Client: A phenylalanine on a loop is the most distinctive residue of the site I'm looking at. The target is a beta-lactamase hydrolase-like protein phosphatase-like domain-containing protein from Gammaproteobacteria, possibly just one domain of it, and the binder is an antibody Fv.

Target: MPDSTQDNTQDNLRYIKLTDTVAASPQITADDMSAVAAAGYKIVINNRPDGEAMGQPTSEELRQAAEAAGLEYHYYPLNAFNYPGDDLSAMAALFDDPRGVFAFCRSGTRSSNLWISSRSGDAQGQARQHAQQLGFDVSMSMA

Starting design: VH: QVQLQESGPGLVKPSETLSLTCTVSGFSVSSSIWHWVRQAPGKGLEWLGVINSKGKTAYNTPFTSRLTISVDTSKNQFSLKLSSVTAADTAVYYCAREVDDGFLHWGQGTLVTVSS VL: EIVLTQSPDFQSVTPKEKVTITCRASQSVDDVLHWYQQKPDQSPKLLIKHASELESGIPSRFSGSGSGTDFTLTINSLEAEDAATYYCQQGLLLPFTFGQGTKLEIK

A model of the two together, with the target as the first chain:
């Protein structure tokens, strides 16, 4: 897993690089958006439905912070009922964007599986194997 | 405070339709994901199905041909209909609200007996 | 579907004992595994969410651990009121499934 111990004190951001341009992360805060931009990502995908936990930042709060940091923001909430959501092809296009995608949910599991599911053909199996080697649970992409 | 309460007939004849309603208070039925779970006497918990805020449903495999879950936003309720019942459908039926992928709020449960 | 197998099915216990209940999943459920307590004639009550997170209002003698396929619910210093049936439940994938239950009785 990527180790953030070498980040400065304002960069407590924890995430795993799935590729050179795609990251998966646990829940972030509005204050984290400047660190996401500084890490070189341009697109943020929020895969966590509003209201899952007490104290969870709302999508609207995170959108405002992302846009203030110059980031493009997408709310694509996922749970066991709706996975992989209603527009997987749109998510695939975002993950393919060379400017870089930072996707998050509660633990990063939904976001990493969404990336796997968005791959086509042999690339999906390769993505799943890669994510599994990084330590992700890949079960959602197999359903 | 969120409260759920099941209601409906406690006795249903074989081959007929079991119909239950869950009344939700303290929260909007259109703002959450709602489940039905049952428990036969002396047995474990069995998940039946789910309905989301857009009215989309999913049902456990054994029930796909017999189960209908629906929502009535004007009454702040969601409902269960199980057709062609047999004695095997005798159970306590619970409605539940999903929070954090689990069931935080449960109704009190209602016993439905299938008997002639 | 993901099958959850609890062990033991039944245990007769003495107050103040430490009790361990296990839940094994047929495939990984990550940490999306919850524990419920059900007393006679009552609805289930959520105790532990996401394997190890104690739900608000639940006594600290309850704890949970595990991830992937192997999970444990622990009751430290059992109290008489803990006599109940305990269920694990996975919420990662539909259909949601429950373990078969573990009944604890007081000797």
């Amino acid at each position: 897993m990527p180790d953030s111990t070498q980040d400065n004190t304002q960069d407590n951001l924890r995430y795993i690089k799935l590729t050179d341009t795609v990251a998966a992360s646990p829940q972030i805060t509005a204050d984290d958006m400047s660190a996401v931009a500084a890490a070189g990502y341009k697109i943020v995908i929020n895969n966590r439905p509003d209201g899952e936990a007490m104290g969870q930042p709302t999508s609207e709060e995170l959108r405002q912070a992302a846009e203030a940091a110059g980031l493009e923001y997408h709310y694509y909430p996922l749970n066991a009922f709706n996975y992989p959501g209603d527009d997987l092809s749109a998510m695939a296009a975002l993950f393919d964007d060379p400017r870089g995608v930072f996707a998050f949910c509660r633990s990063g599991t939904r976001s990493s599986n969404l990336w796997i599911s968005s791959r086509s053909g042999d690339a999906q199996g390769q993505a799943r194997q890669h994510a599994q080697q990084l330590g992700f649970d890949v079960s959602m992409s197999m359903a | 405070q969120v409260q759920l309460q099941e209601s409906g007939p406690g006795l249903v004849k074989p081959s007929e339709t079991l119909s239950l309603t869950c009344t939700v208070s303290g929260f909007s039925v259109s703002s959450s994901i709602w489940h039905w779970v049952r428990q036969a006497p002396g047995k474990g918990l069995e998940w039946l199905g789910v309905i989301n805020s857009k009215g989309k449903t999913a049902y456990n495999t054994p029930f796909t041909s017999r189960l209908t879950i629906s929502v009535d936003t004007s009454k702040n309720q969601f409902s269960l209909k199980l057709s062609s019942v047999t004695a095997a459908d005798t159970a306590v039926y619970y409605c539940a609200r999903e929070v954090d992928d689990g069931f935080l709020h449960w109704g009190q449960g209602t016993l439905v007996t299938v008997s002639s | 579907e993901i099958v959850l197998t609890q062990s033991p099915d039944f245990q007769s216990v003495t107050p103040k004992e430490k009790v361990t209940i296990t839940c094994r999943a047929s495939q990984s459920v990550d940490d999306v595994l919850h524990w419920y307590q059900q007393k006679p004639d009552q609805s289930p009550k959520l105790l532990i969410k996401h394997a190890s997170e104690l739900e608000s209002g639940i006594p600290s003698r309850f704890s949970g651990s595990g991830s992937g396929t192997d999970f444990t619910l622990t009751i430290n210093s059992l109290e008489a009121e803990d006599a109940a049936t305990y269920y694990c439940q996975q919420g990662l994938l539909l259909p949601f499934t429950f373990g078969q239950g573990t009944k604890l009785e007081i000797k």

Consultant: Every structure and every effect on binding here is a computational judgement from a predicted interface, not a measurement. Numbering runs sequentially along each chain, without an antibody scheme, and I label binder residues heavy or light.

Client: The starting design has no reliable pose, so light Val29 in CDR-L1 has no contacts to go on. Does light Val29Tyr compromise recognition of the target?

Consultant: Yes, predicted recognition is compromised. This mutant also lacks a reliable pose, so contacts cannot explain why. The starting design remains the current lead.

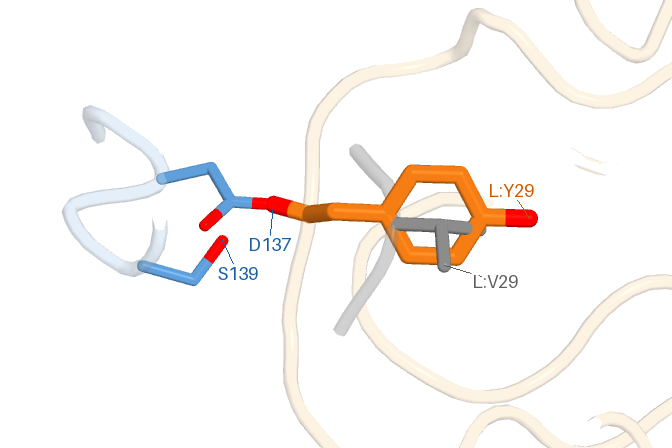
Light Val29Tyr is shown with the old side chain in gray, the new one in orange, and target Asp137 and Ser139 in blue. Only one of the repeated predictions is pictured each time, with dashes for its possible hydrogen bonds; the text counts only contacts that most of the models share.

Client: Heavy Ala58 in CDR-H2 has no assignable partner either. Can you tell me whether heavy Ala58Lys improves affinity?

Consultant: Yes, predicted affinity improves. The complex now has a defined pose, with the lysine lying against target Phe81, that loop phenylalanine. Its long hydrocarbon stem probably offers the ring a surface that alanine cannot. This mutant becomes the current lead.

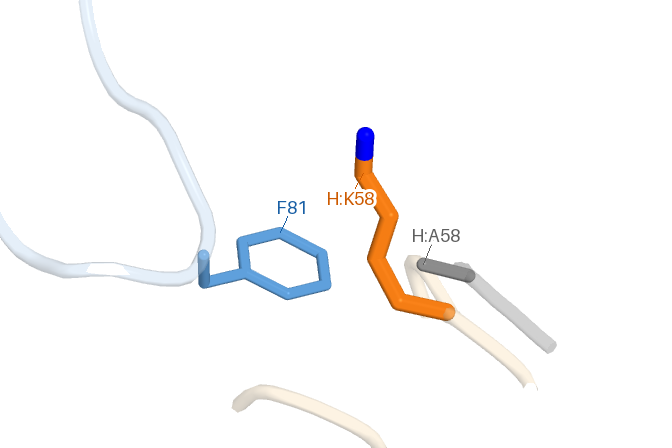
Heavy Ala58Lys is shown with target Phe81.

Client: In that lead, light Val32 in CDR-L1 grazes target Arg106. In what direction, if any, would light Val32Gln move binding?

Consultant: Downward, by the prediction, and the pose becomes uncertain again. A longer, polar side chain may unsettle the loop where a compact valine fits. Valine stays.

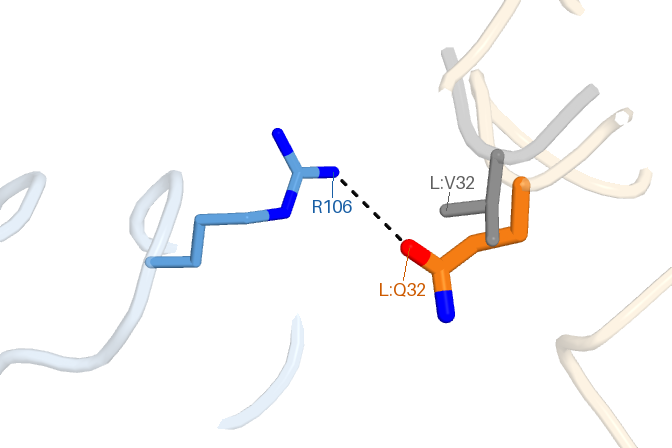
Light Val32Gln is shown with target Arg106.

Client: Heavy Asp100 in CDR-H3 sits close to target Glu52, another negative charge. Characterise the effect of heavy Asp100Gly.

Consultant: Strongly favourable: modelled binding improves by a large margin. Glycine only brushes Glu52, and heavy Lys58 gains a hydrogen bond to the backbone of target Phe81. Removing the side chain probably relieves charge repulsion, and the extra room or flexibility may help the binder settle. The current lead now carries heavy Ala58Lys and Asp100Gly.

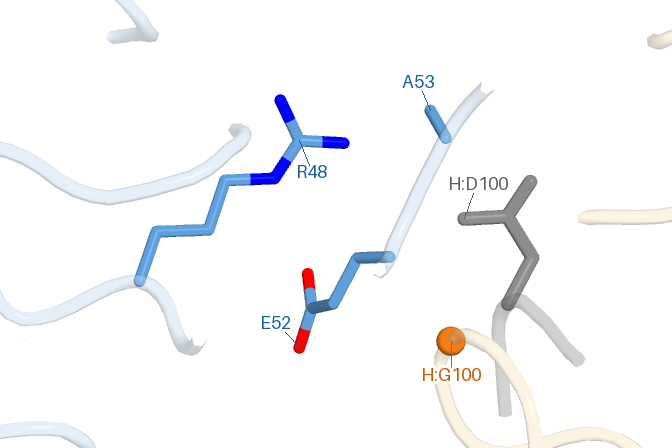
Heavy Asp100Gly is shown with target Arg48, Glu52 and Ala53.

Client: Light Leu92 in CDR-L3 rests against target Met140. Does light Leu92Ile compromise recognition?

Consultant: Yes, predicted recognition is severely compromised. Isoleucine still meets Met140, but neighbouring light Leu93 loses its own contact with that methionine. Branching closer to the backbone may shift the loop, so even an isomer can be costly. Leucine stays.

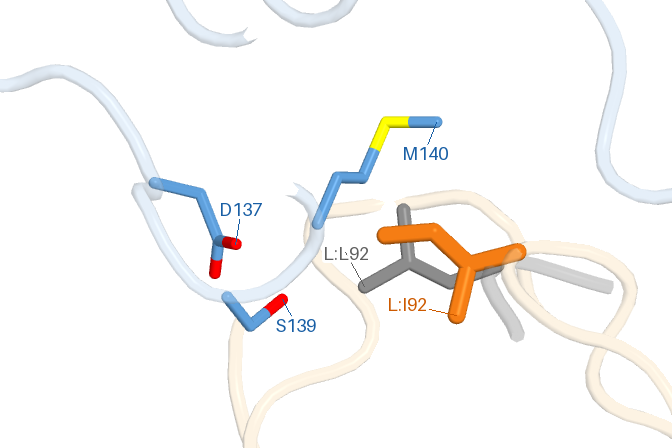
Light Leu92Ile is shown with target Asp137, Ser139 and Met140.

Client: Light Asp30 in CDR-L1 hydrogen-bonds to target Thr109 and presses against target Asp137 despite their like charges. Does light Asp30Ser improve affinity?

Consultant: No, computed affinity drops sharply. Serine still contacts Asp137 and hydrogen-bonds to it through its own backbone, but the bond to Thr109 is gone. That bond seems to be worth more than relief from the repulsion, so aspartate is kept.

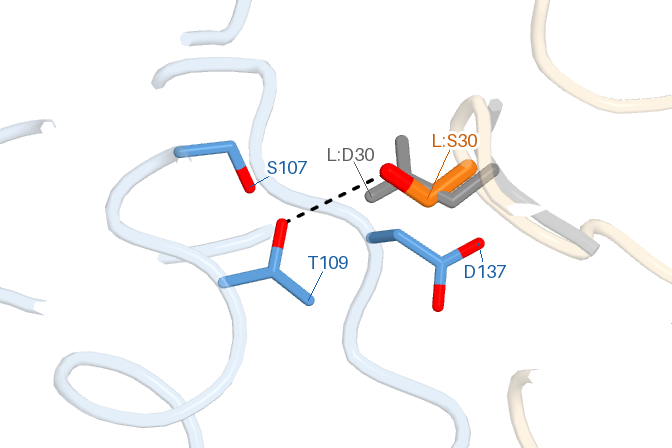
Light Asp30Ser is shown with target Ser107, Thr109 and Asp137.

Client: Heavy Lys58 both lies against target Phe81 and hydrogen-bonds to its backbone. Which way, if any, would heavy Lys58Met move binding?

Consultant: Steeply downward, in the model. Methionine preserves the packing, but its side chain cannot donate the hydrogen bond. This suggests that lysine's charged tip matters as well as its stem, and lysine stays.

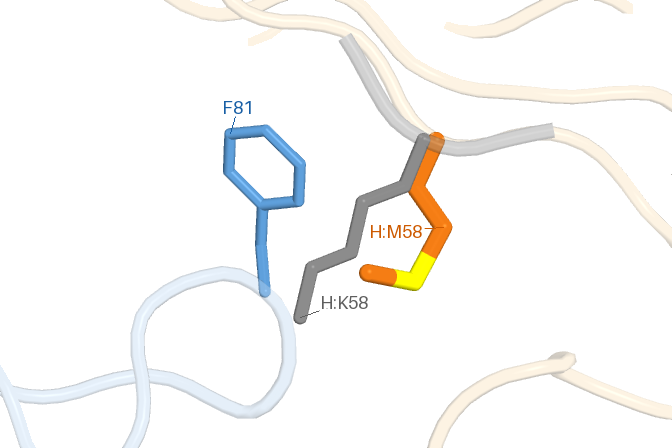
Heavy Lys58Met is shown with target Phe81.

Client: In the current lead, light Val29 makes marginal contact with target Asp137. How would you characterise light Val29Lys?

Consultant: Very unfavourable: predicted binding suffers greatly. The lysine's backbone hydrogen-bonds to Asp137, and heavy Lys54 gains a salt bridge with target Asp86, so the new contacts do not explain the loss. Since tyrosine also fares worse here, the small valine may support the shape of CDR-L1. It is retained.

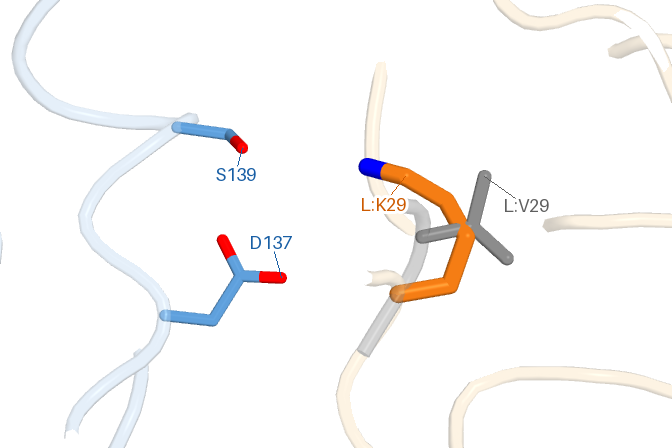
Light Val29Lys is shown with target Asp137 and Ser139.

Client: Heavy Gly100 just skims target Glu52. Does heavy Gly100Asn compromise recognition?

Consultant: Yes, recognition is predicted to suffer badly, and no dependable pose remains. Asparagine is about the size of aspartate but neutral, so charge is unlikely to be the whole story at this position. Glycine's small size or backbone freedom probably counts too, and it stays.

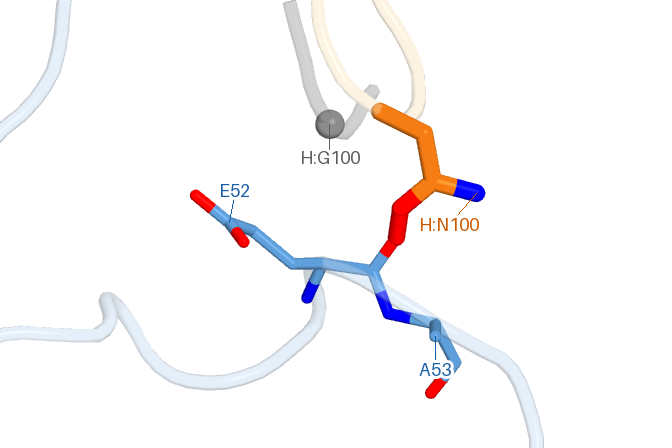
Heavy Gly100Asn is shown with target Glu52 and Ala53.

Client: Back at heavy Lys58, with its packing and hydrogen bond to target Phe81, tell me whether heavy Lys58Ser improves affinity.

Consultant: No, expected affinity drops. Serine touches Phe81 without making the hydrogen bond, and heavy Asp101 now sits near the like-charged target Glu52. Serine can donate a hydrogen bond but is probably too short to make this one. Lysine is kept.

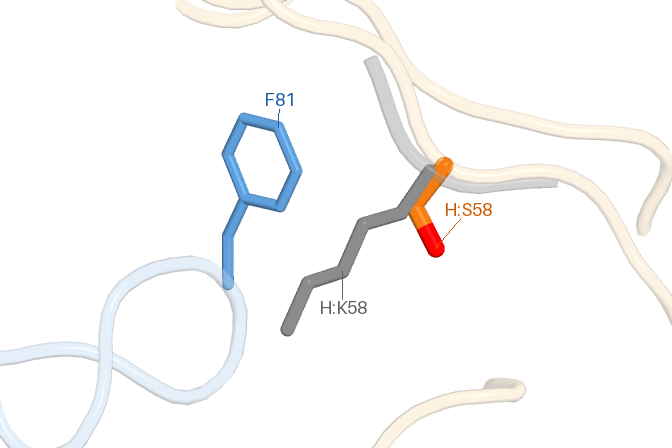
Heavy Lys58Ser is shown with target Phe81.

Client: Heavy Glu98 in CDR-H3 has no consistent contact with the target. In what direction, if any, would heavy Glu98Leu move binding?

Consultant: In neither; predicted binding stays about where it is. Leucine finds no lasting partner either, which may explain the indifference, although heavy Asp101 again comes near target Glu52. The replacement is not carried forward.

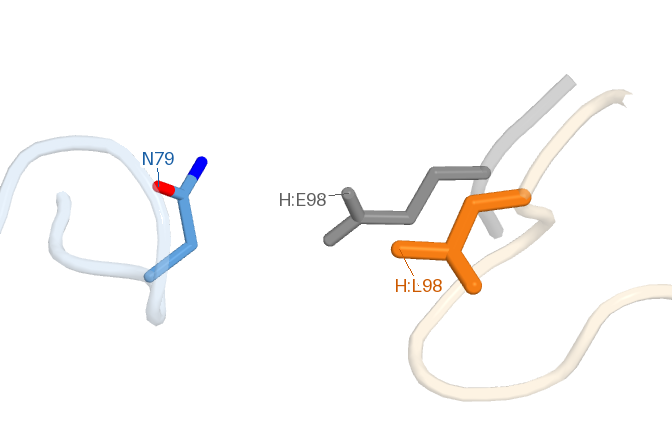
Heavy Glu98Leu is shown with target Asn79.

Client: Heavy Ile33 in CDR-H1 has only a glancing contact with target Asn79. Characterise the effect of heavy Ile33Leu.

Consultant: Favourable: modelled binding improves. Leucine nestles against target Phe81. Moving the branch point outward probably brings its methyl groups within reach of the ring. This replacement joins the current lead.

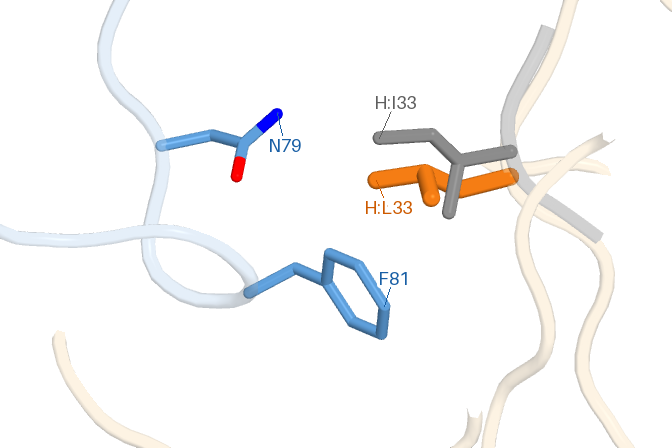
Heavy Ile33Leu is shown with target Asn79 and Phe81.

Client: Light Leu93 in CDR-L3 leans on target Met140. Does light Leu93Tyr compromise recognition?

Consultant: Yes, computed recognition is much worse. Tyrosine keeps that contact and adds hydrogen bonds to target Ser139 and to the backbones of Ser139 and Met140, so the contacts alone don't account for the result. Perhaps the larger ring strains the fit. Leucine stays.

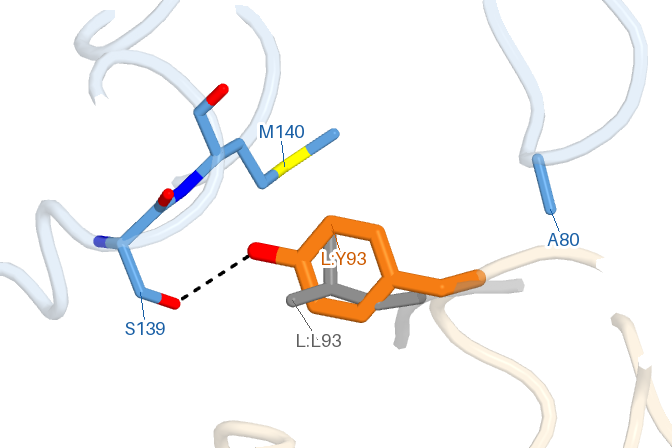
Light Leu93Tyr is shown with target Ala80, Ser139 and Met140.

Client: Light Leu94, also in CDR-L3, sits against target Ala80 and Phe81. Would light Leu94Phe improve affinity?

Consultant: No, predicted affinity falls a long way. Phenylalanine touches the same residues, leaving the cause unclear, though a rigid, bulkier ring may suit the space less well. The current lead is unchanged.

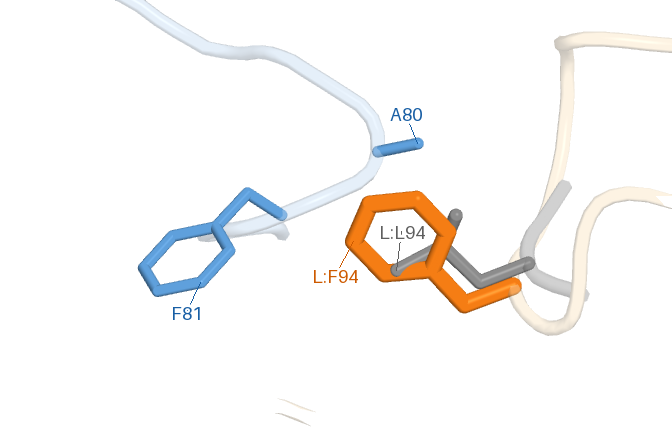
Light Leu94Phe is shown with target Ala80 and Phe81.

Client: Which design comes out best overall?

Consultant: The one with heavy Ile33Leu, Ala58Lys and Asp100Gly and the original light chain. It is predicted to bind far better than the start, with a confidently modelled interface.

Final design: VH: QVQLQESGPGLVKPSETLSLTCTVSGFSVSSSLWHWVRQAPGKGLEWLGVINSKGKTKYNTPFTSRLTISVDTSKNQFSLKLSSVTAADTAVYYCAREVGDGFLHWGQGTLVTVSS VL: EIVLTQSPDFQSVTPKEKVTITCRASQSVDDVLHWYQQKPDQSPKLLIKHASELESGIPSRFSGSGSGTDFTLTINSLEAEDAATYYCQQGLLLPFTFGQGTKLEIK

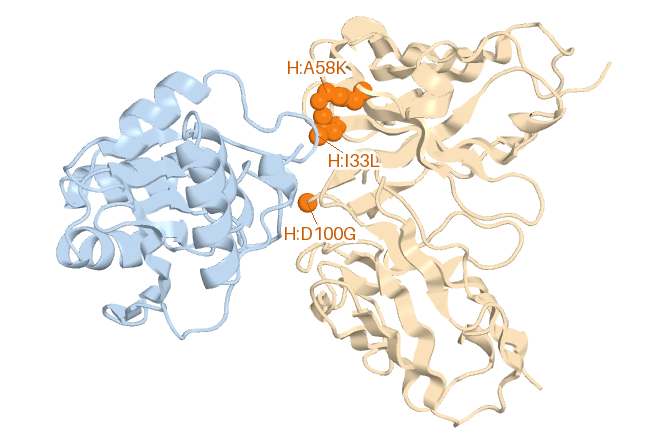
The whole final complex is shown with the target in pale blue, the binder in pale orange, and the side chains that differ from the start as orange spheres.

Client: So what does this target want from a binder?

Consultant: The predictions favour surrounding target Phe81 with mostly aliphatic surfaces, supplied by heavy Leu33, Val50, Asn52, Lys56 and Lys58 together with light Leu94. Heavy position 58 does best with a long side chain that also donates a hydrogen bond to the target backbone. Next door, light Leu94 and Phe96 cover target Ala80, while light Leu92 and Leu93 give target Met140 a second hydrophobic patch.

The modelled light chain supplies the other polar anchors. Light Asp30 hydrogen-bonds to target Thr109, and light Ser28 to target Asp137. Target Arg106 takes a salt bridge from light Asp31 and a hydrogen bond from light His50. Of these anchors, only Asp30 is tested by a replacement.

The predictions also favour glycine at heavy position 100, near target Glu52, over either aspartate or asparagine, and compact valines at light positions 29 and 32. In CDR-L3 they argue against isoleucine at light position 92 and the aromatic replacements at 93 and 94. Extra hydrogen bonds alone do not secure better predicted binding; the side chain's shape appears to matter as well.